Nanobody replacements against a bacterial anti-sigma factor antagonist

The target is a bacterial anti-sigma factor antagonist. In the modelled complex, the nanobody sits where a strand edge runs beside a helix. The strand offers backbone hydrogen bonds, the helix presents a row of glutamates, and hydrophobic side chains lie between them.

Target sequence: MAMRGSLVIGLNTDLDHHLADEIREVIDEVVEERGIRSIIFDFSKVTFMDSSGIGLIMGRYKKMHRTGRIAIVSPCRNVERILQISGLYKIVTVFGELGEAIESCEVHDDQICAGGGRNNAKY

Starting nanobody: QVQLQESGGGLVQAGGSLRLSCAASGNISDFPLMGWYRQAPGKEREFVAGIRPGITLYADSVKGRFTISRDNAKNTVYLQMNSLKPEDTAVYYCAATSRSLGQKYWGQGTQVTVSS

Structure prediction before any mutation:
């Protein structure tokens, strides 16, 4: 079974519709190569996210056929509140540090290989 | 026509560092995404790192060890590679994607060899 790594995306500005569109295009270009099963967003420099950011995360989860994992690292208080209100906590996992997210996503690849696992990730 | 010139490859011991450079020239109107891919013998080319305004991307196998940066005035992208491992041995290719031209351009590659 081929195990692929995660894509780590560093965001250096707030996640509005302009950045969300650029991220979508970049991810599609890179991830079309086989093997990337998890996306880790580094939110350590992000202070604001609007509905375009919510839509980006939701849409990427759907494109990964709900079998991949999405992690959000170091969200600030404003972003955490948005994650709660939007319901994104149901489909993403939040970590305080990047190393934790990378380690967790490596273990996730074993769950994809089960084939008959539960709906959605455990989180 | 767009040309990408890589430099900085070589032989280094495990744990060592190298810095790759990629200068873009030619008929370039924009380069919204520049980055690095690598290909080890007998393997498929794989993504390493990318950069555009507001966004950096890394394969998880290199995050924390490799740092991508860009000097817009020189139209040059850099890959600082620290804590190199033998599995980092590959030909490293610079790539640039022009959104206005709808094309992806590749350099000729620079060899990186990490000995144990």
């Amino acid at each position: 079974m081929a195990m692929r790594g995660s894509l780590v995306i560093g965001l250096n500005t707030d996640l509005d519709h302009h950045l969300a569109d650029e991220i979508r295009e970049v991810i599609d270009e890179v991830v079309e190569e086989r093997g990337i099963r998890s996306i880790i967003f580094d939110f350590s420099k992000v202070t604001f996210m609007d509905s375009s950011g919510i839509g980006l995360i939701m849409g990427r989860y759907k494109k990964m056929h709900r079998t991949g994992r999405i992690a959000i690292v170091s969200p600030c208080r404003n972003v955490e509140r948005i994650l709660q209100i939007s319901g994104l906590y149901k489909i993403v996992t939040v970590f305080g540090e990047l190393g934790e997210a990378i380690e967790s996503c490596e273990v996730h690849d074993d769950q994809i290989c089960a084939g008959g696992g539960r709906n959605n990730a455990k989180y | 026509q767009v040309q990408l010139q890589e430099s900085g490859g070589g032989l280094v011991q495990a744990g060592g560092s190298l810095r790759l450079s990629c200068a873009a020239s030619g008929n370039i109107s924009d380069f919204p995404l520049m980055g690095w891919y690598r290909q080890a013998p007998g393997k498929e080319r794989e993504f390493v790192a990318g950069i555009r305004p507001g966004i950096t991307l890394y394969a998880d196998s290199v995050k924390g060890r490799f740092t991508i940066s860009r000097d817009n005035a020189k139209n040059t992208v850099y890959l600082q590679m620290n804590s190199l491992k033998p599995e980092d041995t590959a030909v490293y290719y610079c790539a640039a994607t022009s959104r206005s031209l709808g094309q992806k351009y590749w350099g000729q590659g620079t060899q990186v060899t990490v000995s144990s």

Residues are numbered sequentially along each chain, not by an antibody scheme. All structures and binding outcomes here are computed predictions, and none has been measured.

1. L33Y replaces a CDR1 leucine that rests against V26 on the target helix. In this variant, predicted recognition of the target is far poorer than in the starting design, which remains the current lead. The nanobody can no longer be placed reliably, so there are no new contacts to read. The aromatic ring may be too bulky for this spot.

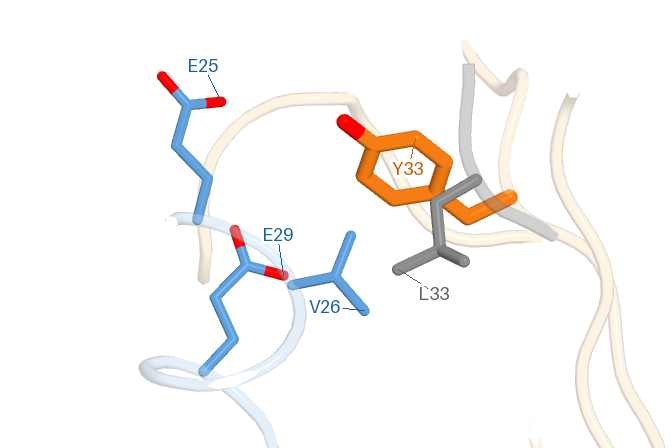
L33Y beside target E25, V26 and E29, with the old side chain gray, the new one orange and target residues blue. In every panel, a dashed line is a polar contact in that particular model; the discussion ignores those that don't recur across predictions.

2. L33I exchanges the same leucine, in contact with target V26, for its beta-branched isomer. With L33I, the binder likely ranks above the current lead, and the replacement is carried forward. I33 itself makes no consistent target contact. Binder P53 and D60 gain contacts with target E22 and I102 respectively, while others are lost, including the hydrogen bond from binder T97 to target E29. These shifts do not clearly explain the gain.

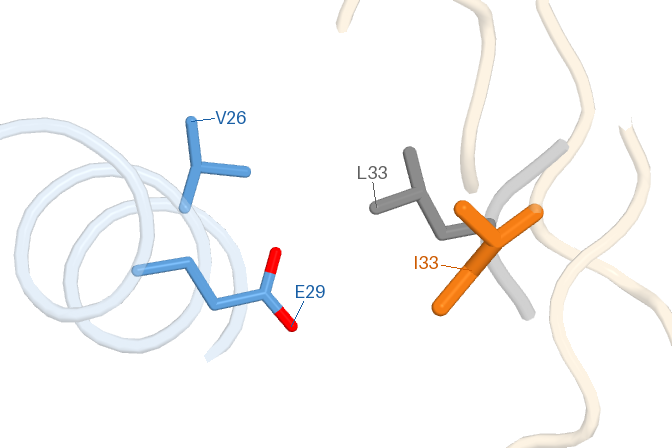
L33I shown with target V26 and E29.

3. G54D adds an acidic side chain to a CDR2 glycine whose backbone hydrogen-bonds to that of target N12. For this variant, the predicted affinity declines sharply. D54 keeps the bond and touches target T13, but it also lies close to target E22. Repulsion between the two carboxylates probably outweighs the added contact.

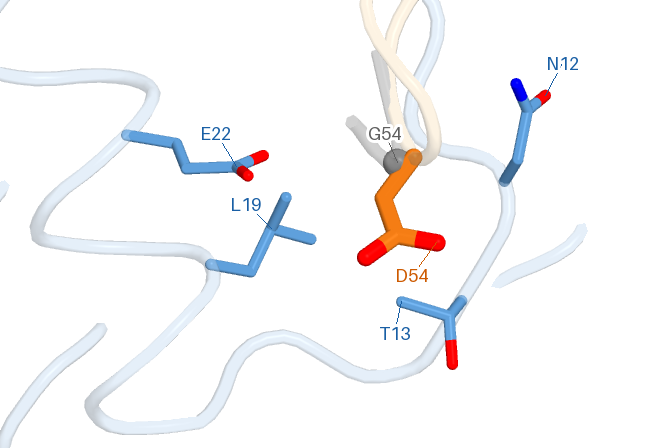
G54D with target N12, T13, L19 and E22.

4. P53G removes the CDR2 proline ring that leans on target E22. On this prediction, P53G would make binding much weaker. G53 has no lasting contact with the target, and binder R99 loses its salt bridge to E22. Proline restricts the backbone whereas glycine frees it, so the loop may lose shape as well as contact surface.

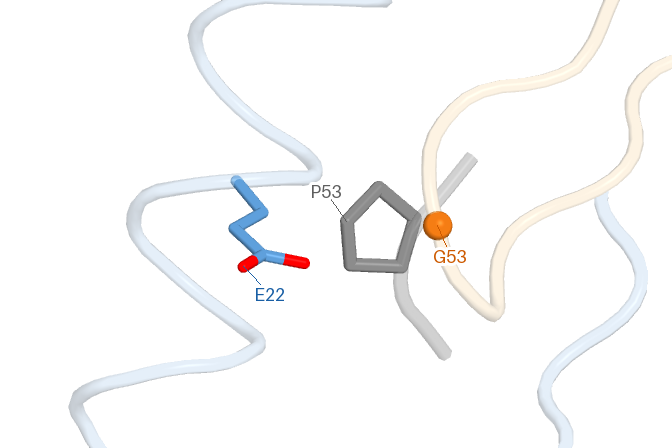
P53G next to target E22.

5. P53E puts a glutamate in place of that proline, next to target E22. For P53E, the model expects binding to fall steeply, and no dependable bound structure emerges. Like charges may repel here, but since glycine also fares badly, losing the ring could account for much of the cost.

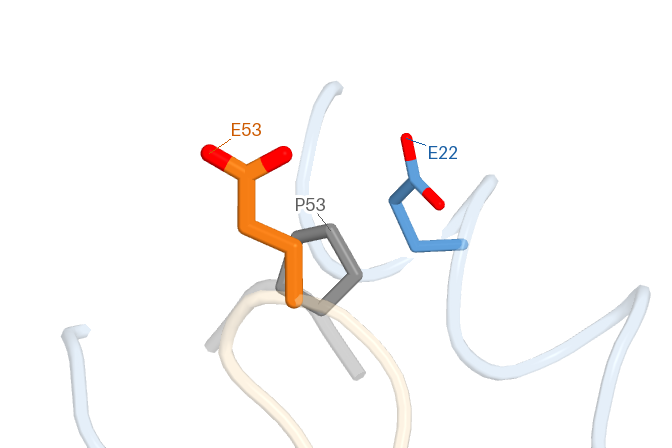
P53E next to target E22.

6. R52M replaces a CDR2 arginine that forms salt bridges with target E22 and E25 and lies against V26. Owing to R52M, the modelled complex weakens. M52 touches target E22 and I23, while binder P53 and I55 lose contact with E22. Methionine is long but uncharged, and its nonpolar contacts apparently cannot make up for the lost salt bridges.

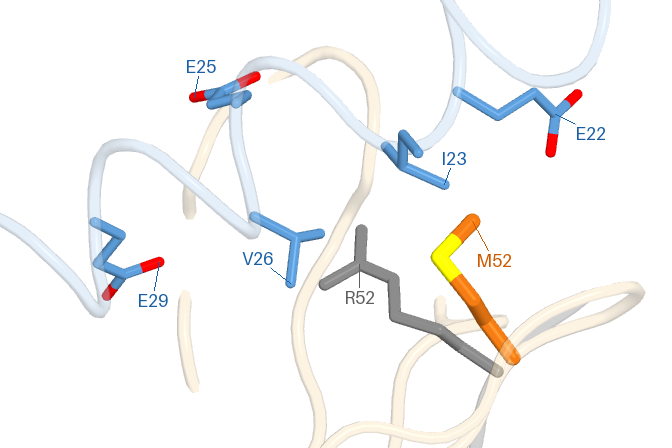
R52M with target E22, I23, E25, V26 and E29.

7. R99Y changes a CDR3 arginine that also pairs with target E22 and E25. In the R99Y variant, computed recognition of the target is much poorer. The binding geometry becomes too uncertain to interpret. A plausible cause is that a neutral, rigid ring cannot complement this acidic patch as a flexible cation does.

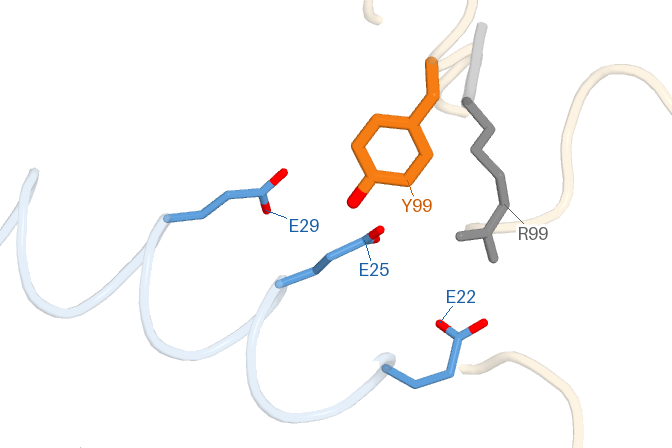
R99Y laid onto the earlier design's pose, with target E22, E25 and E29.

8. P32L replaces a CDR1 proline that makes no regular contact with the target. With P32L, the binder is predicted to rank above the current lead, which now becomes P32L/L33I. L32 settles against target E25 and V26. Binder F47 regains contact with target V30 and binder T97 its hydrogen bond to target E29, although binder R52 gives up its salt bridge to E25. The longer side chain probably helps by covering helix surface that proline leaves open.

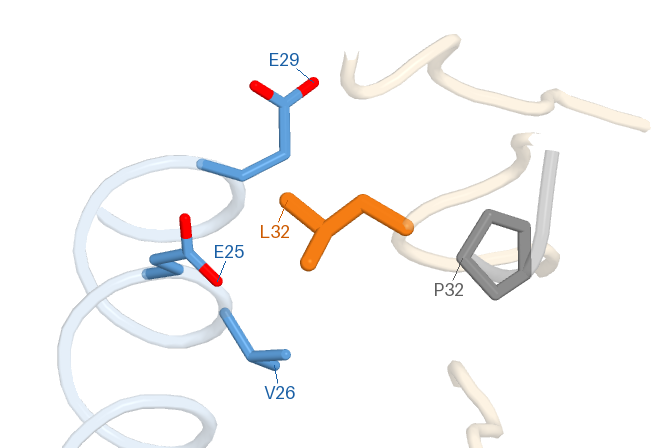
P32L with target E25, V26 and E29, the old binder laid onto the new pose.

9. G54D is now tried in P32L/L33I, where the glycine still bonds to the backbone of target N12. For this variant, the computed affinity declines. D54 preserves that bond and meets target L19, but neighbouring binder I55 loses its contacts with target L19 and E22. An unfavorable result in both backgrounds suggests that aspartate is poorly suited to this position near the acidic helix.

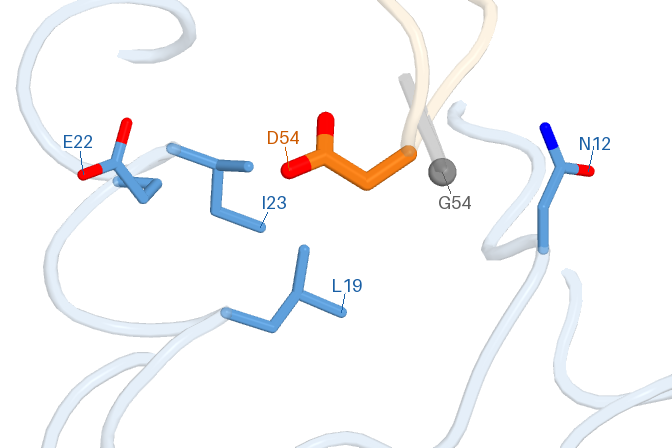
G54D with target N12, L19, E22 and I23.

10. K104N replaces the CDR3 lysine that forms a salt bridge with target E29. On this prediction, K104N would make binding far weaker. N104 does not engage the target consistently, and binder T97 no longer nestles against E29. Asparagine is probably too short to reach the glutamate, and it has no charge to attract it.

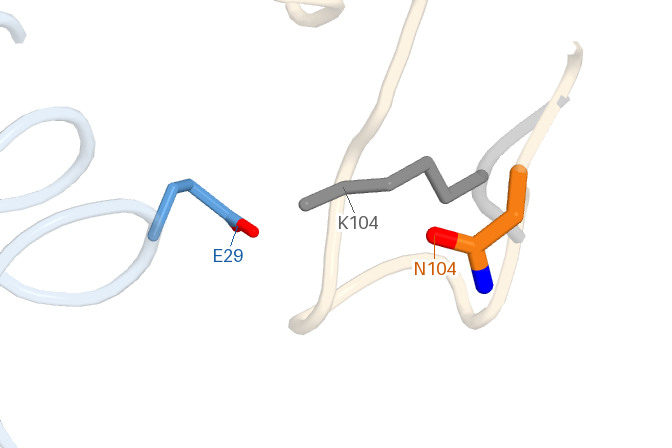
K104N shown with target E29.

11. Y58R changes a CDR2 tyrosine whose backbone pairs with V8 in the target strand. For Y58R, the model expects binding to fall. R58 retains the hydrogen bond and adds packing against V8, yet binder R52, L57 and D60 lose packing against target E22, I9 and G5 respectively. One added contact seems to come at the price of a looser fit elsewhere.

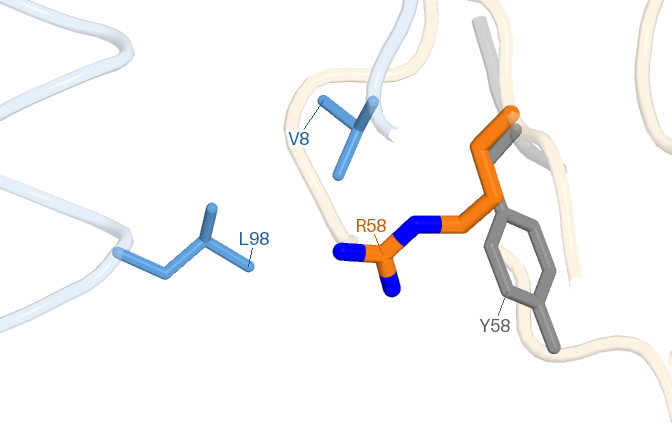
Y58R with target V8 and L98.

12. L57A trims a CDR2 leucine that sits among target L7, I9 and V26. Owing to L57A, the complex is predicted to weaken greatly, and the model finds no trustworthy placement for the nanobody. Leucine spans the hydrophobic surface between strand and helix, so a lone methyl group would likely leave a gap in the middle of the interface.

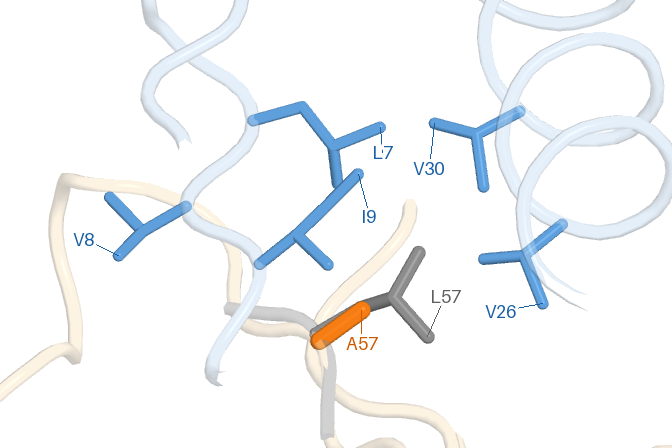
L57A with target L7, V8, I9, V26 and V30.

13. Y58I puts a beta-branched residue in place of the tyrosine that pairs with the backbone of target V8. In this variant, modelled recognition of the target is poorer. I58 keeps the pairing and also rests on V8, but binder D60 loses its contact with target G5 and a hydrogen bond to the S6 backbone. Both arginine and isoleucine disturb D60, which suggests that tyrosine helps position this stretch of the binder.

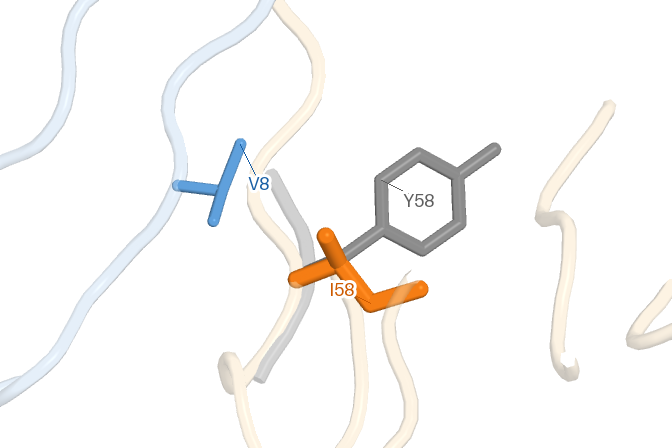
Y58I next to target V8.

14. G54Q gives a neutral, polar side chain to the CDR2 glycine bonded to target N12. With G54Q, the binder is expected to rank above the current lead, and the replacement is kept. Q54 maintains the backbone bond and adds contact with target T13, with no contacts changing elsewhere. Aspartate also reaches T13 in variant 3, so glutamine's advantage probably lies in doing so without a negative charge, perhaps aided by its greater length.

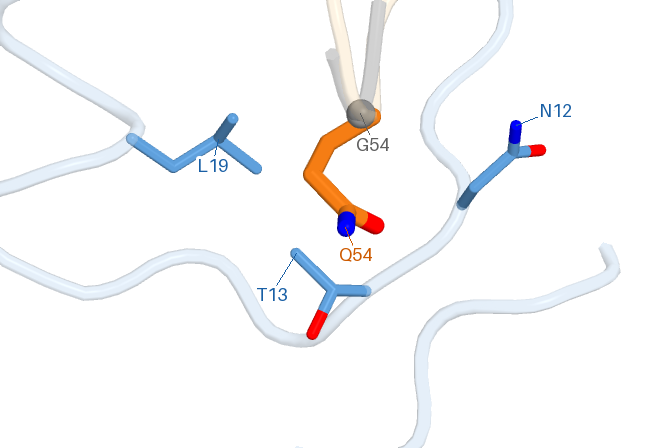
G54Q with target N12, T13 and L19.

15. R99H replaces the CDR3 arginine, which in the current lead forms a salt bridge with target E25. For the R99H variant, the predicted affinity declines. H99 only grazes E25, and binder R52 shifts its packing from target E22 to V26. Histidine is shorter and mostly uncharged at neutral pH. Taken with R99Y, this points to a need for a long, positive side chain.

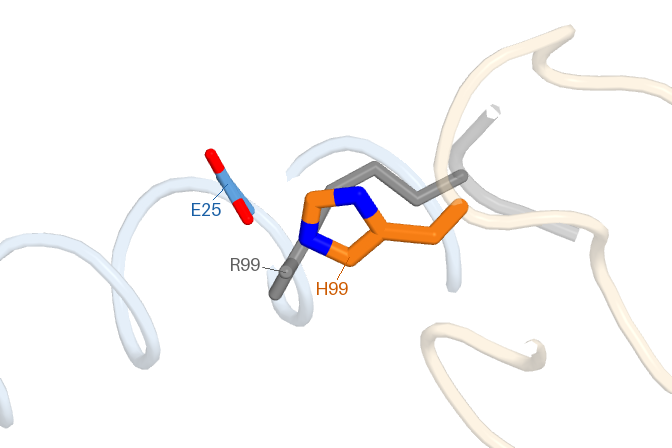
R99H next to target E25.

16. K104N is now tried in the lead carrying G54Q, where the lysine still pairs with target E29. On this prediction, K104N would make binding weaker. N104 has no stable target contact, and binder L32 comes away from target E25 and V26. Binder I33 gains contact with E29 and binder R52 a salt bridge to E25, but these apparently do not compensate for the lost contacts and charge pair.

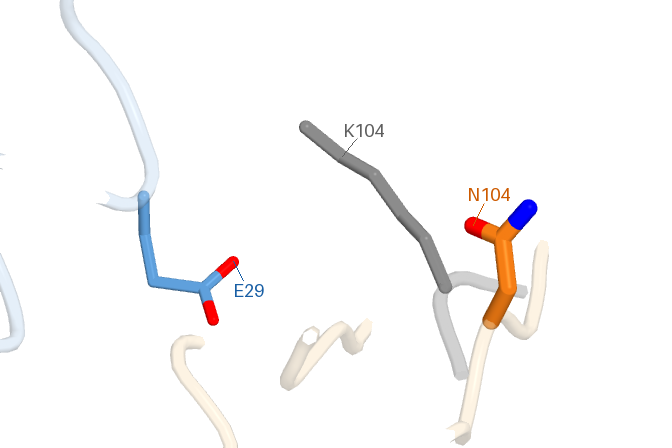
K104N shown with target E29.

The best design overall is P32L/L33I/G54Q, from variant 14. It is predicted to bind far better than the starting nanobody, and its interface is modelled with confidence.

Final nanobody: QVQLQESGGGLVQAGGSLRLSCAASGNISDFLIMGWYRQAPGKEREFVAGIRPQITLYADSVKGRFTISRDNAKNTVYLQMNSLKPEDTAVYYCAATSRSLGQKYWGQGTQVTVSS

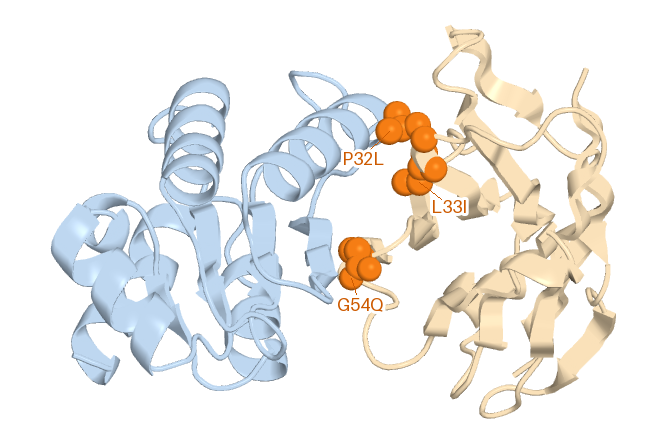
The whole final complex, with the target pale blue, the binder pale orange and the side chains of P32L/L33I/G54Q as orange spheres.

The predictions favor a binder that pairs with the target's strand edge and its flanking loops. Binder positions 54, 56, 58 and 60 make backbone hydrogen bonds to target N12, G10, V8 and S6 respectively. Side chains still matter along this stretch: glutamine is preferred to glycine or aspartate at 54, and tyrosine to arginine or isoleucine at 58.

They also favor well-fitted aliphatic side chains over the hydrophobic surface. Binder L57 bridges target L7, I9 and V26, while binder L32 and I33 both touch V26 in the final model. Binder F47, I55 and K63 contribute further packing, although no variant tests them.

Along the acidic helix, the predictions favor long, positive side chains, with binder R52, R99 and K104 facing target E22, E25 and E29 respectively. They argue against neutralizing any of these, placing an acid at binder position 53 or 54, giving up the proline at 53, shrinking L57 to alanine, or putting a tyrosine at 33.